# A nanobody against a clostridial transcriptional regulator

Start with a histidine. It sits in a loop just past the end of a helix, and its ring can offer a partner either a flat surface or a hydrogen bond. It belongs to our target, a transcriptional regulator from Clostridia that contains an XRE-family helix-turn-helix domain.

Here is the target sequence: MKKVNRNNGAIDITTVGGRIKKLRTDAGFTQEELAIELHLEGKSAISNYENNSRGVSAEMLTQLSRLFHVSADYILNGDSPDNLDPIVNEAIEILNNLKTDKAKKSALEMLRQIQILED

And here is the nanobody we began with: EVQLVESGGGVVQPGGSLRLSCAASGFMPYIHSMYWYRQAAGIERELIASIMDDGRTIYVDSVKGRFTISRDNSENTMYLQMNSLRAEDTGLYYCAALVPVRPPFSERYWGQGTLVTVSS

The predicted pose of the binder on its target:
């Protein structure tokens, strides 16, 4: 009973390795494919990261962060359920993807106007 | 939805060259990485080359030195220049794109494939 529920769908996202595994499987990569992308010797290297038996260097963290489009902070520390509303997270991502300071400042001014109207 | 369309496949003699294209269309805010895969008959689809938004490229050993992956400045089109083609390069060639959707998630989108036949 336990093995069936914990076998393929039970990823422990409270660990660095679990978050790496979650990112990989959500993006649809096999372990062998991820090893190729990271210039590692084979899928066993990925398995060692995912089971937390191999630590993540700063270089590897940078490669993973760029590959999966996530912050290094997420990989190292995970999401806190109490830190950010999903809507707030999306707003931050939109702001970060704006290409100019002028666009960012305009977006901030729009938010300030909404805040004023809410009061 | 992202749509990917490959083109440029065909029949070529050993030692010949082909240039594949992958055009992305639809609404997409950003494509981080793009990939070429190939599938020979009866074999799993295999990753052969990748290119990131910063221009960094990765090749598997079987194509290194013979194939060159590149991206358009617009970042909507990827190319694969295939030189010194061999019979074992015959197969369906698929492009794929990794698209960030919601943090921390990304999704990989696939094209339909273009057939490359290397025959004497």
């Amino acid at each position: 009973m336990k093995k069936v529920n914990r076998n393929n769908g039970a990823i422990d996202i409270t660990t660095v390795g679990g978050r790496i595994k979650k990112l990989r499987t959500d993006a649809g990569f096999t372990q062998e494919e991820l090893a190729i992308e990271l210039h590692l010797e084979g899928k066993s290297a990925i398995s060692n990261y995912e089971n937390n038996s191999r630590g993540v260097s700063a270089e590897m963290l940078t490669q993973l962060s760029r590959l999966f489009h996530v912050s290094a902070d997420y990989i190292l520390n995970g999401d806190s359920p109490d830190n950010l509303d999903p809507i707030v997270n999306e707003a931050i991502e939109i702001l970060n993807n704006l290409k100019t300071d002028k666009a960012k400042k305009s977006a901030l001014e729009m938010l300030r106007q909404i805040q004023i109207l809410e009061d | 939805e992202v749509q990917l369309v490959e083109s440029g496949g065909g029949v070529v003699q050993p030692g010949g060259s082909l240039r594949l294209s992958c055009a992305a269309s639809g609404f997409m805010p950003y494509i981080h990485s793009m990939y070429w895969y190939r599938q020979a008959a009866g074999i799993e689809r295999e990753l052969i080359a990748s290119i990131m938004d910063d221009g960094r490229t990765i090749y598997v050993d079987s194509v290194k030195g013979r194939f060159t992956i590149s991206r358009d400045n617009s970042e909507n089109t990827m190319y694969l220049q295939m030189n010194s083609l061999r019979a074992e390069d015959t197969g369906l060639y698929y492009c794929a794109a990794l698209v960030p959707v919601r943090p921390p998630f990304s999704e990989r989108y696939w094209g339909q494939g273009t057939l490359v036949t290397v025959s004497s």

Every structure and binding effect here was computed, and none was measured in a laboratory. Numbering runs sequentially along each chain, without an antibody scheme. Mutations always belong to the nanobody, and each step was compared with the parent sequence, meaning the best design up to that point.

## 1. Y35->K + D54->Y + P104->I

Y35 in CDR1 lay against target F29, D54 in CDR2 formed a salt bridge with target R66, and P104 in CDR3 rested on target V70 and Y74. Upon these mutations, the complex was predicted to form far less readily, and the starting design stayed. The variant could not be placed reliably on the target. Losing an aromatic contact and a charge pair may have hurt, but we cannot single out a culprit.

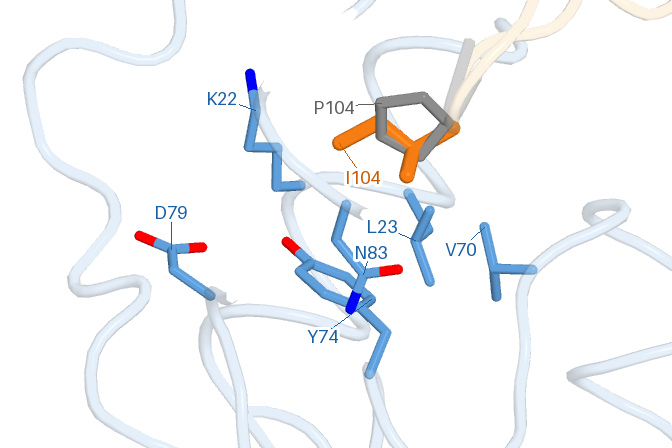
P104->I near target V70, Y74 and D79, with the old side chain gray, the new one orange and target residues blue. Here and below, any dashes link polar atoms that lie close in one sampled model; the discussion ignores those that don't recur across predictions.

## 2. Y35->P + S106->K

Y35 leaned on target F29, while S106 in CDR3 only grazed target D26, A27 and F68. Owing to this pair, the modelled complex weakened greatly, and neither mutation was kept. No dependable binding arrangement emerged. Proline removes the aromatic ring and restricts the backbone, and lysine needs much more room than serine, so either could have been responsible.

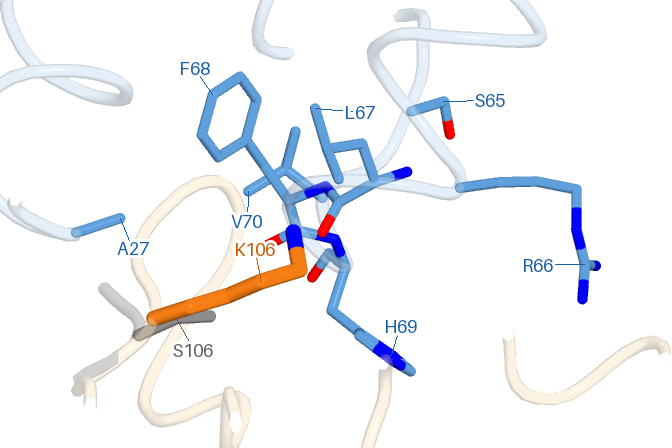
S106->K, overlaid on the parent's pose, near target A27, F68 and H69.

## 3. P104->H

This CDR3 proline sat against target V70 and Y74. According to the prediction, histidine made the binder better at holding the target, and it entered the parent sequence. The nanobody shifted, H104 lay against target Y74, and binder R108 lost its hydrogen bond to the backbone of target G28. A flat aromatic ring may have suited the tyrosine better than the puckered ring of proline did.

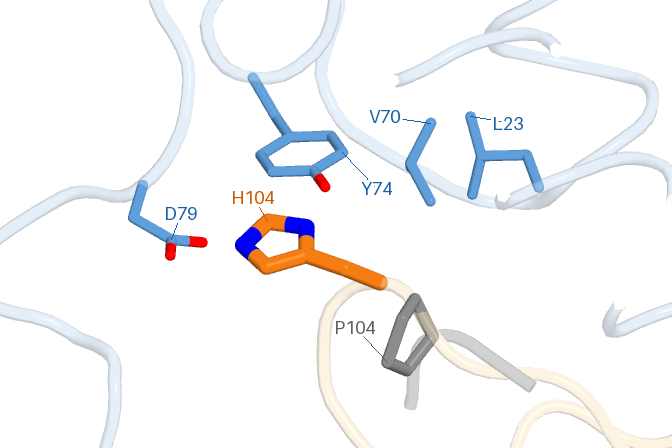
P104->H beside target L23, V70, Y74 and D79.

## 4. Y30->R + L98->I + R108->H

Y30 in CDR1 touched target H69, our opening histidine. In CDR3, L98 covered target A27, while R108 hydrogen-bonded to that alanine's backbone and lay along target F29. Think of this trio as a large downgrade to predicted binding; the parent sequence stood. With no trustworthy placement, we cannot read the new contacts. Disturbing both sides of the site at once may have been too much.

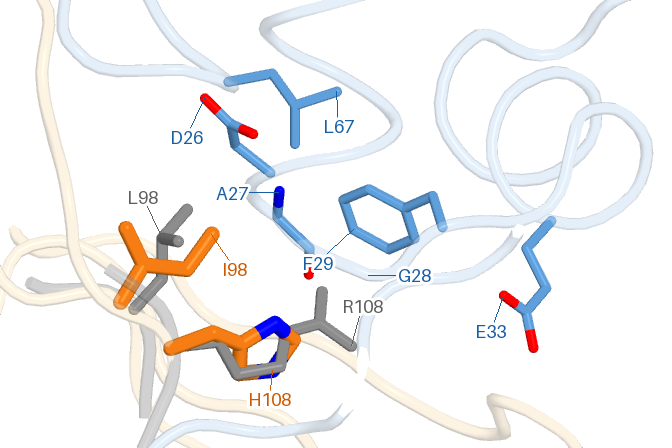
R108->H and L98->I near target A27, G28, F29 and E33.

## 5. S106->H

This CDR3 serine still only brushed target D26, A27 and F68. Applied to the parent sequence, histidine disfavored predicted binding and was dropped. Yet it made closer contacts, hydrogen-bonding to the backbone of target F68 and pressing against both that residue and target H69. The nanobody also shifted, so perhaps accommodating the ring cost more than those contacts returned.

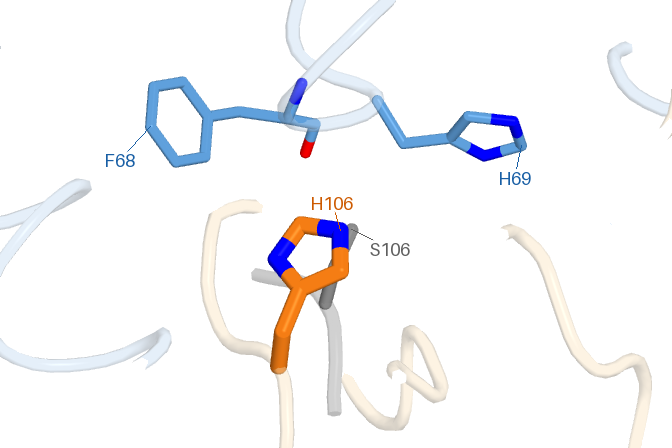
S106->H beside target F68 and H69.

## 6. M28->T + R102->S

Neither M28 in CDR1 nor R102 in CDR3 had a lasting contact in the parent, although R102 had paired with target E90 in the starting design. Upon these mutations, the computed complex formed more readily, and both were carried forward. The nanobody moved, but neither new residue engaged the target steadily. The contacts do not explain this gain.

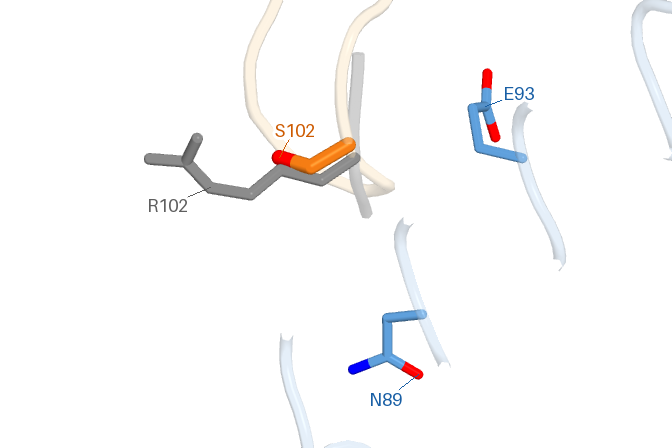
R102->S with target N89 and E93.

## 7. Y35->F + S50->F + R108->T

Y35 rested on target F29, and S50 in CDR2 hydrogen-bonded to target E37. R108 bonded to the backbone of target A27 and lay over target G28. Owing to these mutations, the predicted complex weakened sharply, and they were discarded. The variant's position was uncertain. Phenylalanine at 50 cannot supply serine's hydroxyl, and threonine lacks arginine's reach, so both are plausible contributors.

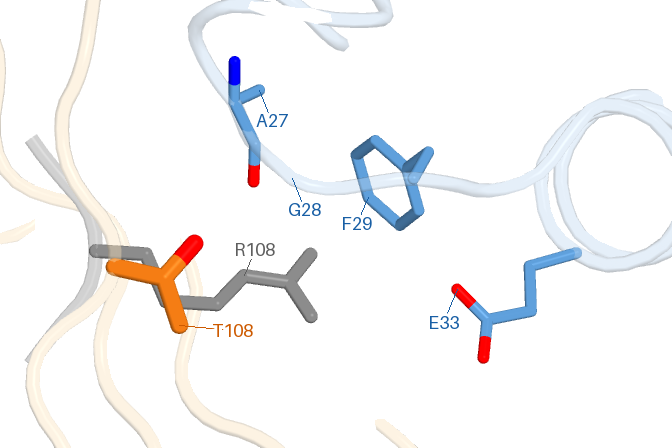
R108->T, superimposed on the parent's pose, near target A27, G28, F29 and E33.

## 8. H32->L + E107->Q + R108->K

H32 in CDR1 hydrogen-bonded to the backbone of target R66 and L67 and touched target H69. E107 in CDR3 had no regular partner, and R108 still met target A27 and G28. According to the prediction, this combination made the binder better at holding the target, and it became the parent sequence.

In the shifted complex, L32 stayed against target H69, Q107 skimmed target D26, and K108 lay on target F29. Binder S106 gained a hydrogen bond to the backbone of target F68, while binder Y30 left target H69 and binder I58 left target I36. Removing a negative charge near the target's aspartate may have helped, but no mutation here was tested alone.

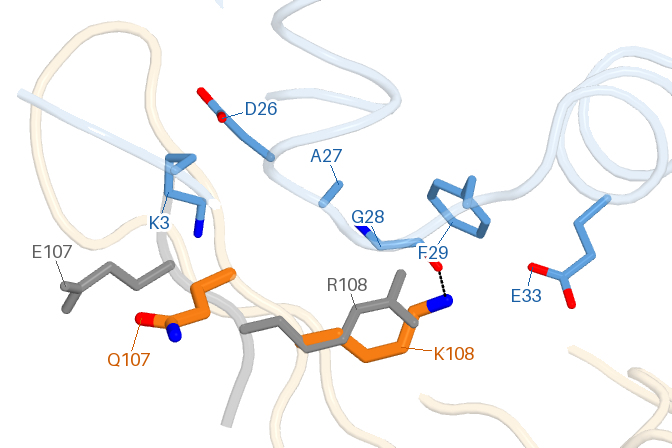
R108->K and E107->Q near target D26, A27, F29 and E33.

## 9. P100->A

P100 in CDR3 nestled against target H69. Think of alanine here as roughly neutral for predicted binding; the parent kept its proline. A100 hardly reached the histidine, which suggests that this particular contact contributed little.

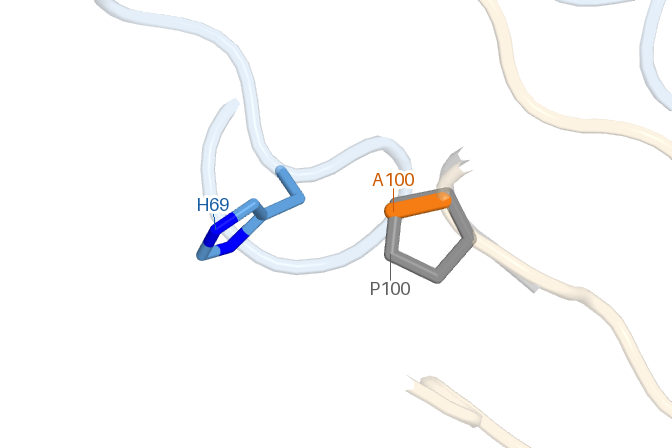
P100->A beside target H69.

## 10. S50->F + L98->I + S106->R

S50 hydrogen-bonded to target E37, and L98 sat on target A27. By now S106 made a backbone-to-backbone hydrogen bond with that alanine and also bonded to the backbone of target F68. Applied to the parent sequence, these mutations strongly disfavored computed binding and were left behind. No convincing placement was found. Crowding is a reasonable guess, since bulky residues replaced small serines at the interface.

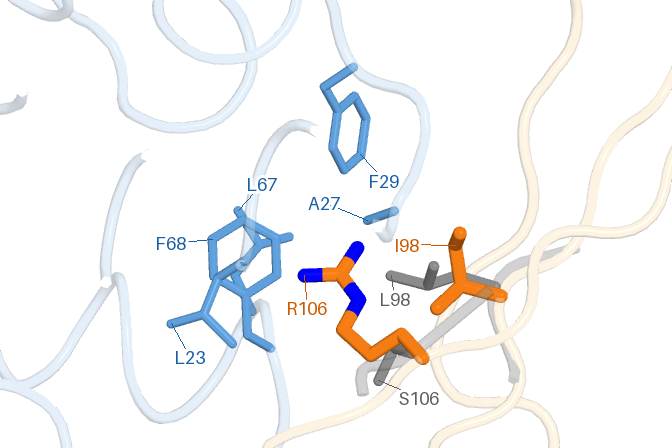
S106->R and L98->I, overlaid on the parent's pose, near target A27, F29, L67 and F68.

## 11. L98->E

This CDR3 leucine made a nonpolar contact with target A27. Upon its mutation to glutamate, the complex was predicted to form far less readily, so leucine stayed. The new contacts could not be established, but this time the cause was a single mutation. A carboxylate probably paid heavily for leaving water to sit near target A27, F29 and L67.

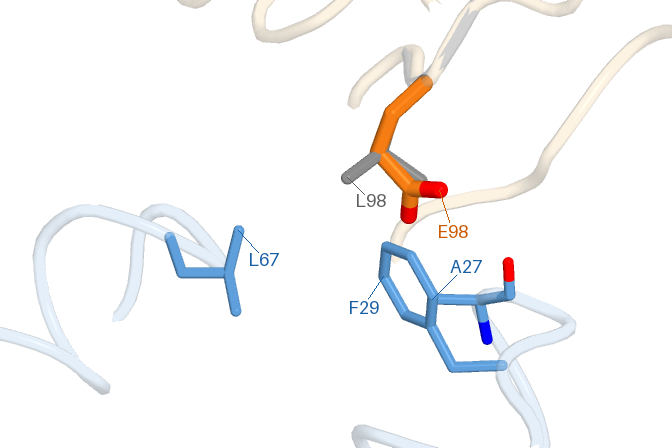
L98->E, superimposed on the parent's pose, near target A27, F29 and L67.

## 12. Y30->S + I58->V + F105->L

Y30 in CDR1 no longer had a steady partner. I58 in CDR2 touched target E37 and H39, and F105 in CDR3 lay across target K3 and D26. With these mutations, the modelled complex held about as well as before, and the parent sequence was retained. V58 met target I36 and H39, while L105 remained on target D26. Smaller hydrophobic side chains apparently sufficed, at least in this combination.

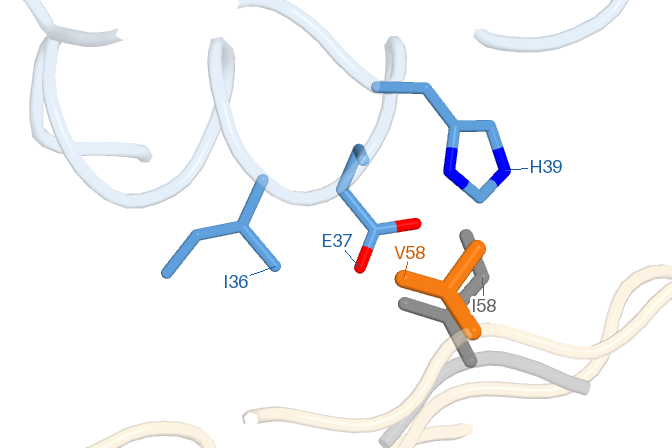
I58->V beside target I36, E37 and H39.

## 13. H104->F

In the current parent, this CDR3 histidine rested on target V70 and Y74 and hydrogen-bonded to target D79. According to the prediction, phenylalanine made the binder about equally good at holding the target, and histidine stayed. The nanobody shifted, and F104 settled against target Y74, D79 and I92. New packing may have offset the lost hydrogen bond, with a ring against the tyrosine as the common feature.

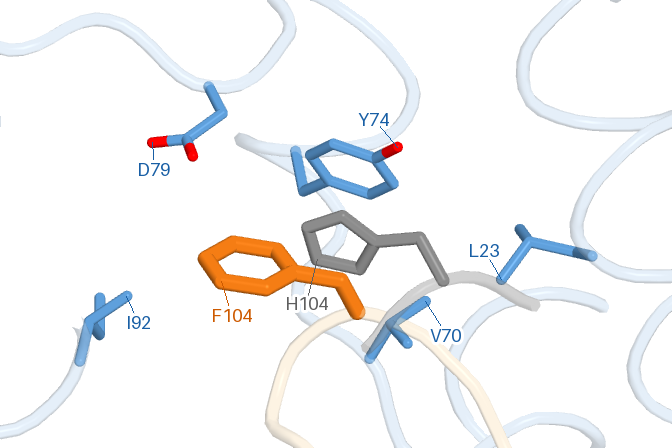
H104->F among target V70, Y74, D79 and I92.

## 14. Y35->T + R56->M + K108->M

Y35 and K108 both leaned on target F29, while R56 in CDR2 sat near the like charge of target R66. Think of this set as a large downgrade to expected binding; none of it was kept. The binding geometry was unresolved. Any relief of charge repulsion was perhaps outweighed by changing both partners of the target's phenylalanine.

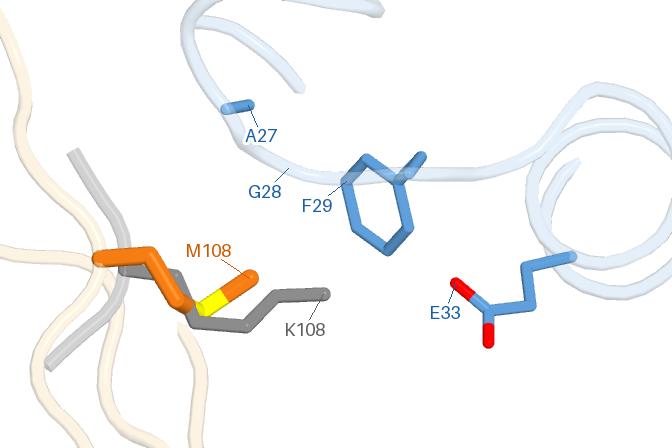
K108->M, overlaid on the parent's pose, near target A27, G28, F29 and E33.

## 15. M52->L + P103->S

M52 in CDR2 lay against target L67, and P103 in CDR3 made only glancing contact with target E93. Applied to the parent sequence, the pair was roughly neutral for predicted binding and was not adopted. L52 just reached target E37, and S103 brushed target H69 and V70. The methionine's contact therefore seemed dispensable, unless the serine compensated for it.

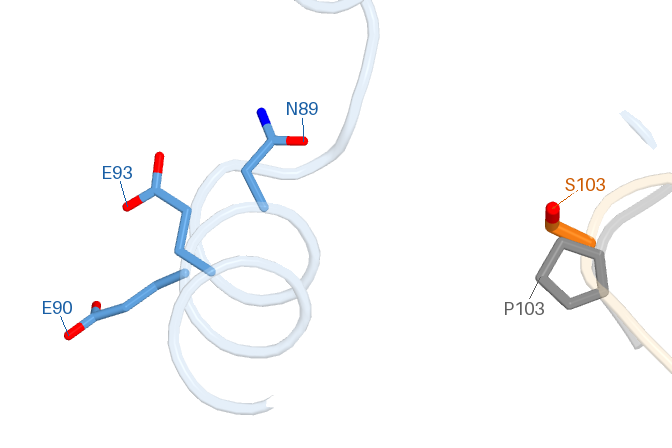
P103->S with target N89, E90 and E93.

## 16. H104->K + S106->R

In CDR3, H104 engaged target V70, Y74 and D79, while S106 bonded to the backbone of target A27 and F68. Upon these mutations, the computed complex formed far less readily, and the parent sequence stood.

K104 touched target Y74 and formed a salt bridge with target D79. R106 lay against target F68 and H69 and hydrogen-bonded to their backbones. Binder I58 regained target I36, while binder P100 lost target H69. These contacts look attractive, but the backbone bond to target A27 was gone, as was the ring at 104. Bulk at 106 is a suspect, given step 5, although the lysine may have shared the blame.

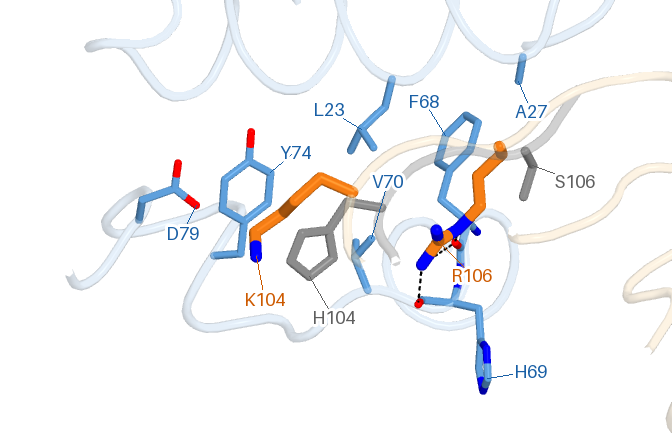
H104->K and S106->R near target A27, F68, H69, Y74 and D79.

## The resulting design and what the target wants

The best design overall came from step 8 and carried M28->T + H32->L + R102->S + P104->H + E107->Q + R108->K. It was predicted to bind far better than the starting nanobody, with moderate confidence in the modelled interface.

Here is its sequence: EVQLVESGGGVVQPGGSLRLSCAASGFTPYILSMYWYRQAAGIERELIASIMDDGRTIYVDSVKGRFTISRDNSENTMYLQMNSLRAEDTGLYYCAALVPVSPHFSQKYWGQGTLVTVSS

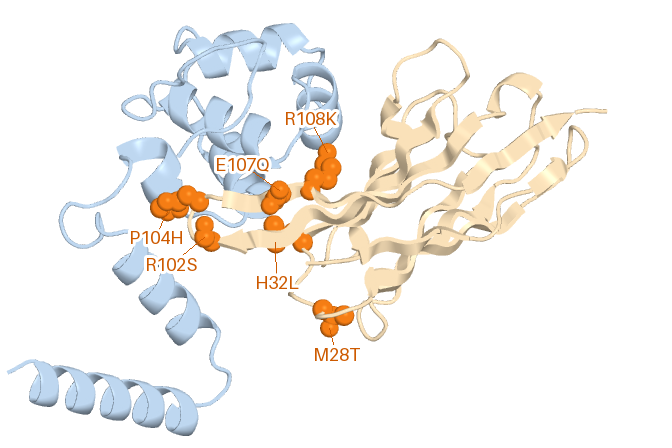
The whole final complex, with the target pale blue, the binder pale orange and side chains that differ from the start as orange spheres.

So what did the predictions favor? Around target A27 and F29, they favored leucine at binder position 98, with tyrosine at 35 and a long side chain, here lysine, at 108. Against target Y74, they favored an aromatic ring at 104, either histidine or phenylalanine. At 106, they favored a small serine that could hydrogen-bond to the target's backbone. The best design also placed L32 against target H69 and offered the hydroxyls of Y37 and S50 to target E33 and E37, though none of these roles was tested alone.

Binder positions 30, 52, 58, 100, 103 and 105 each tolerated a substitution. The predictions argued most directly against a negative charge at 98 and bulk at 106. They also suggested caution about replacing Y35 or enlarging S50, although that evidence came only from combined mutations.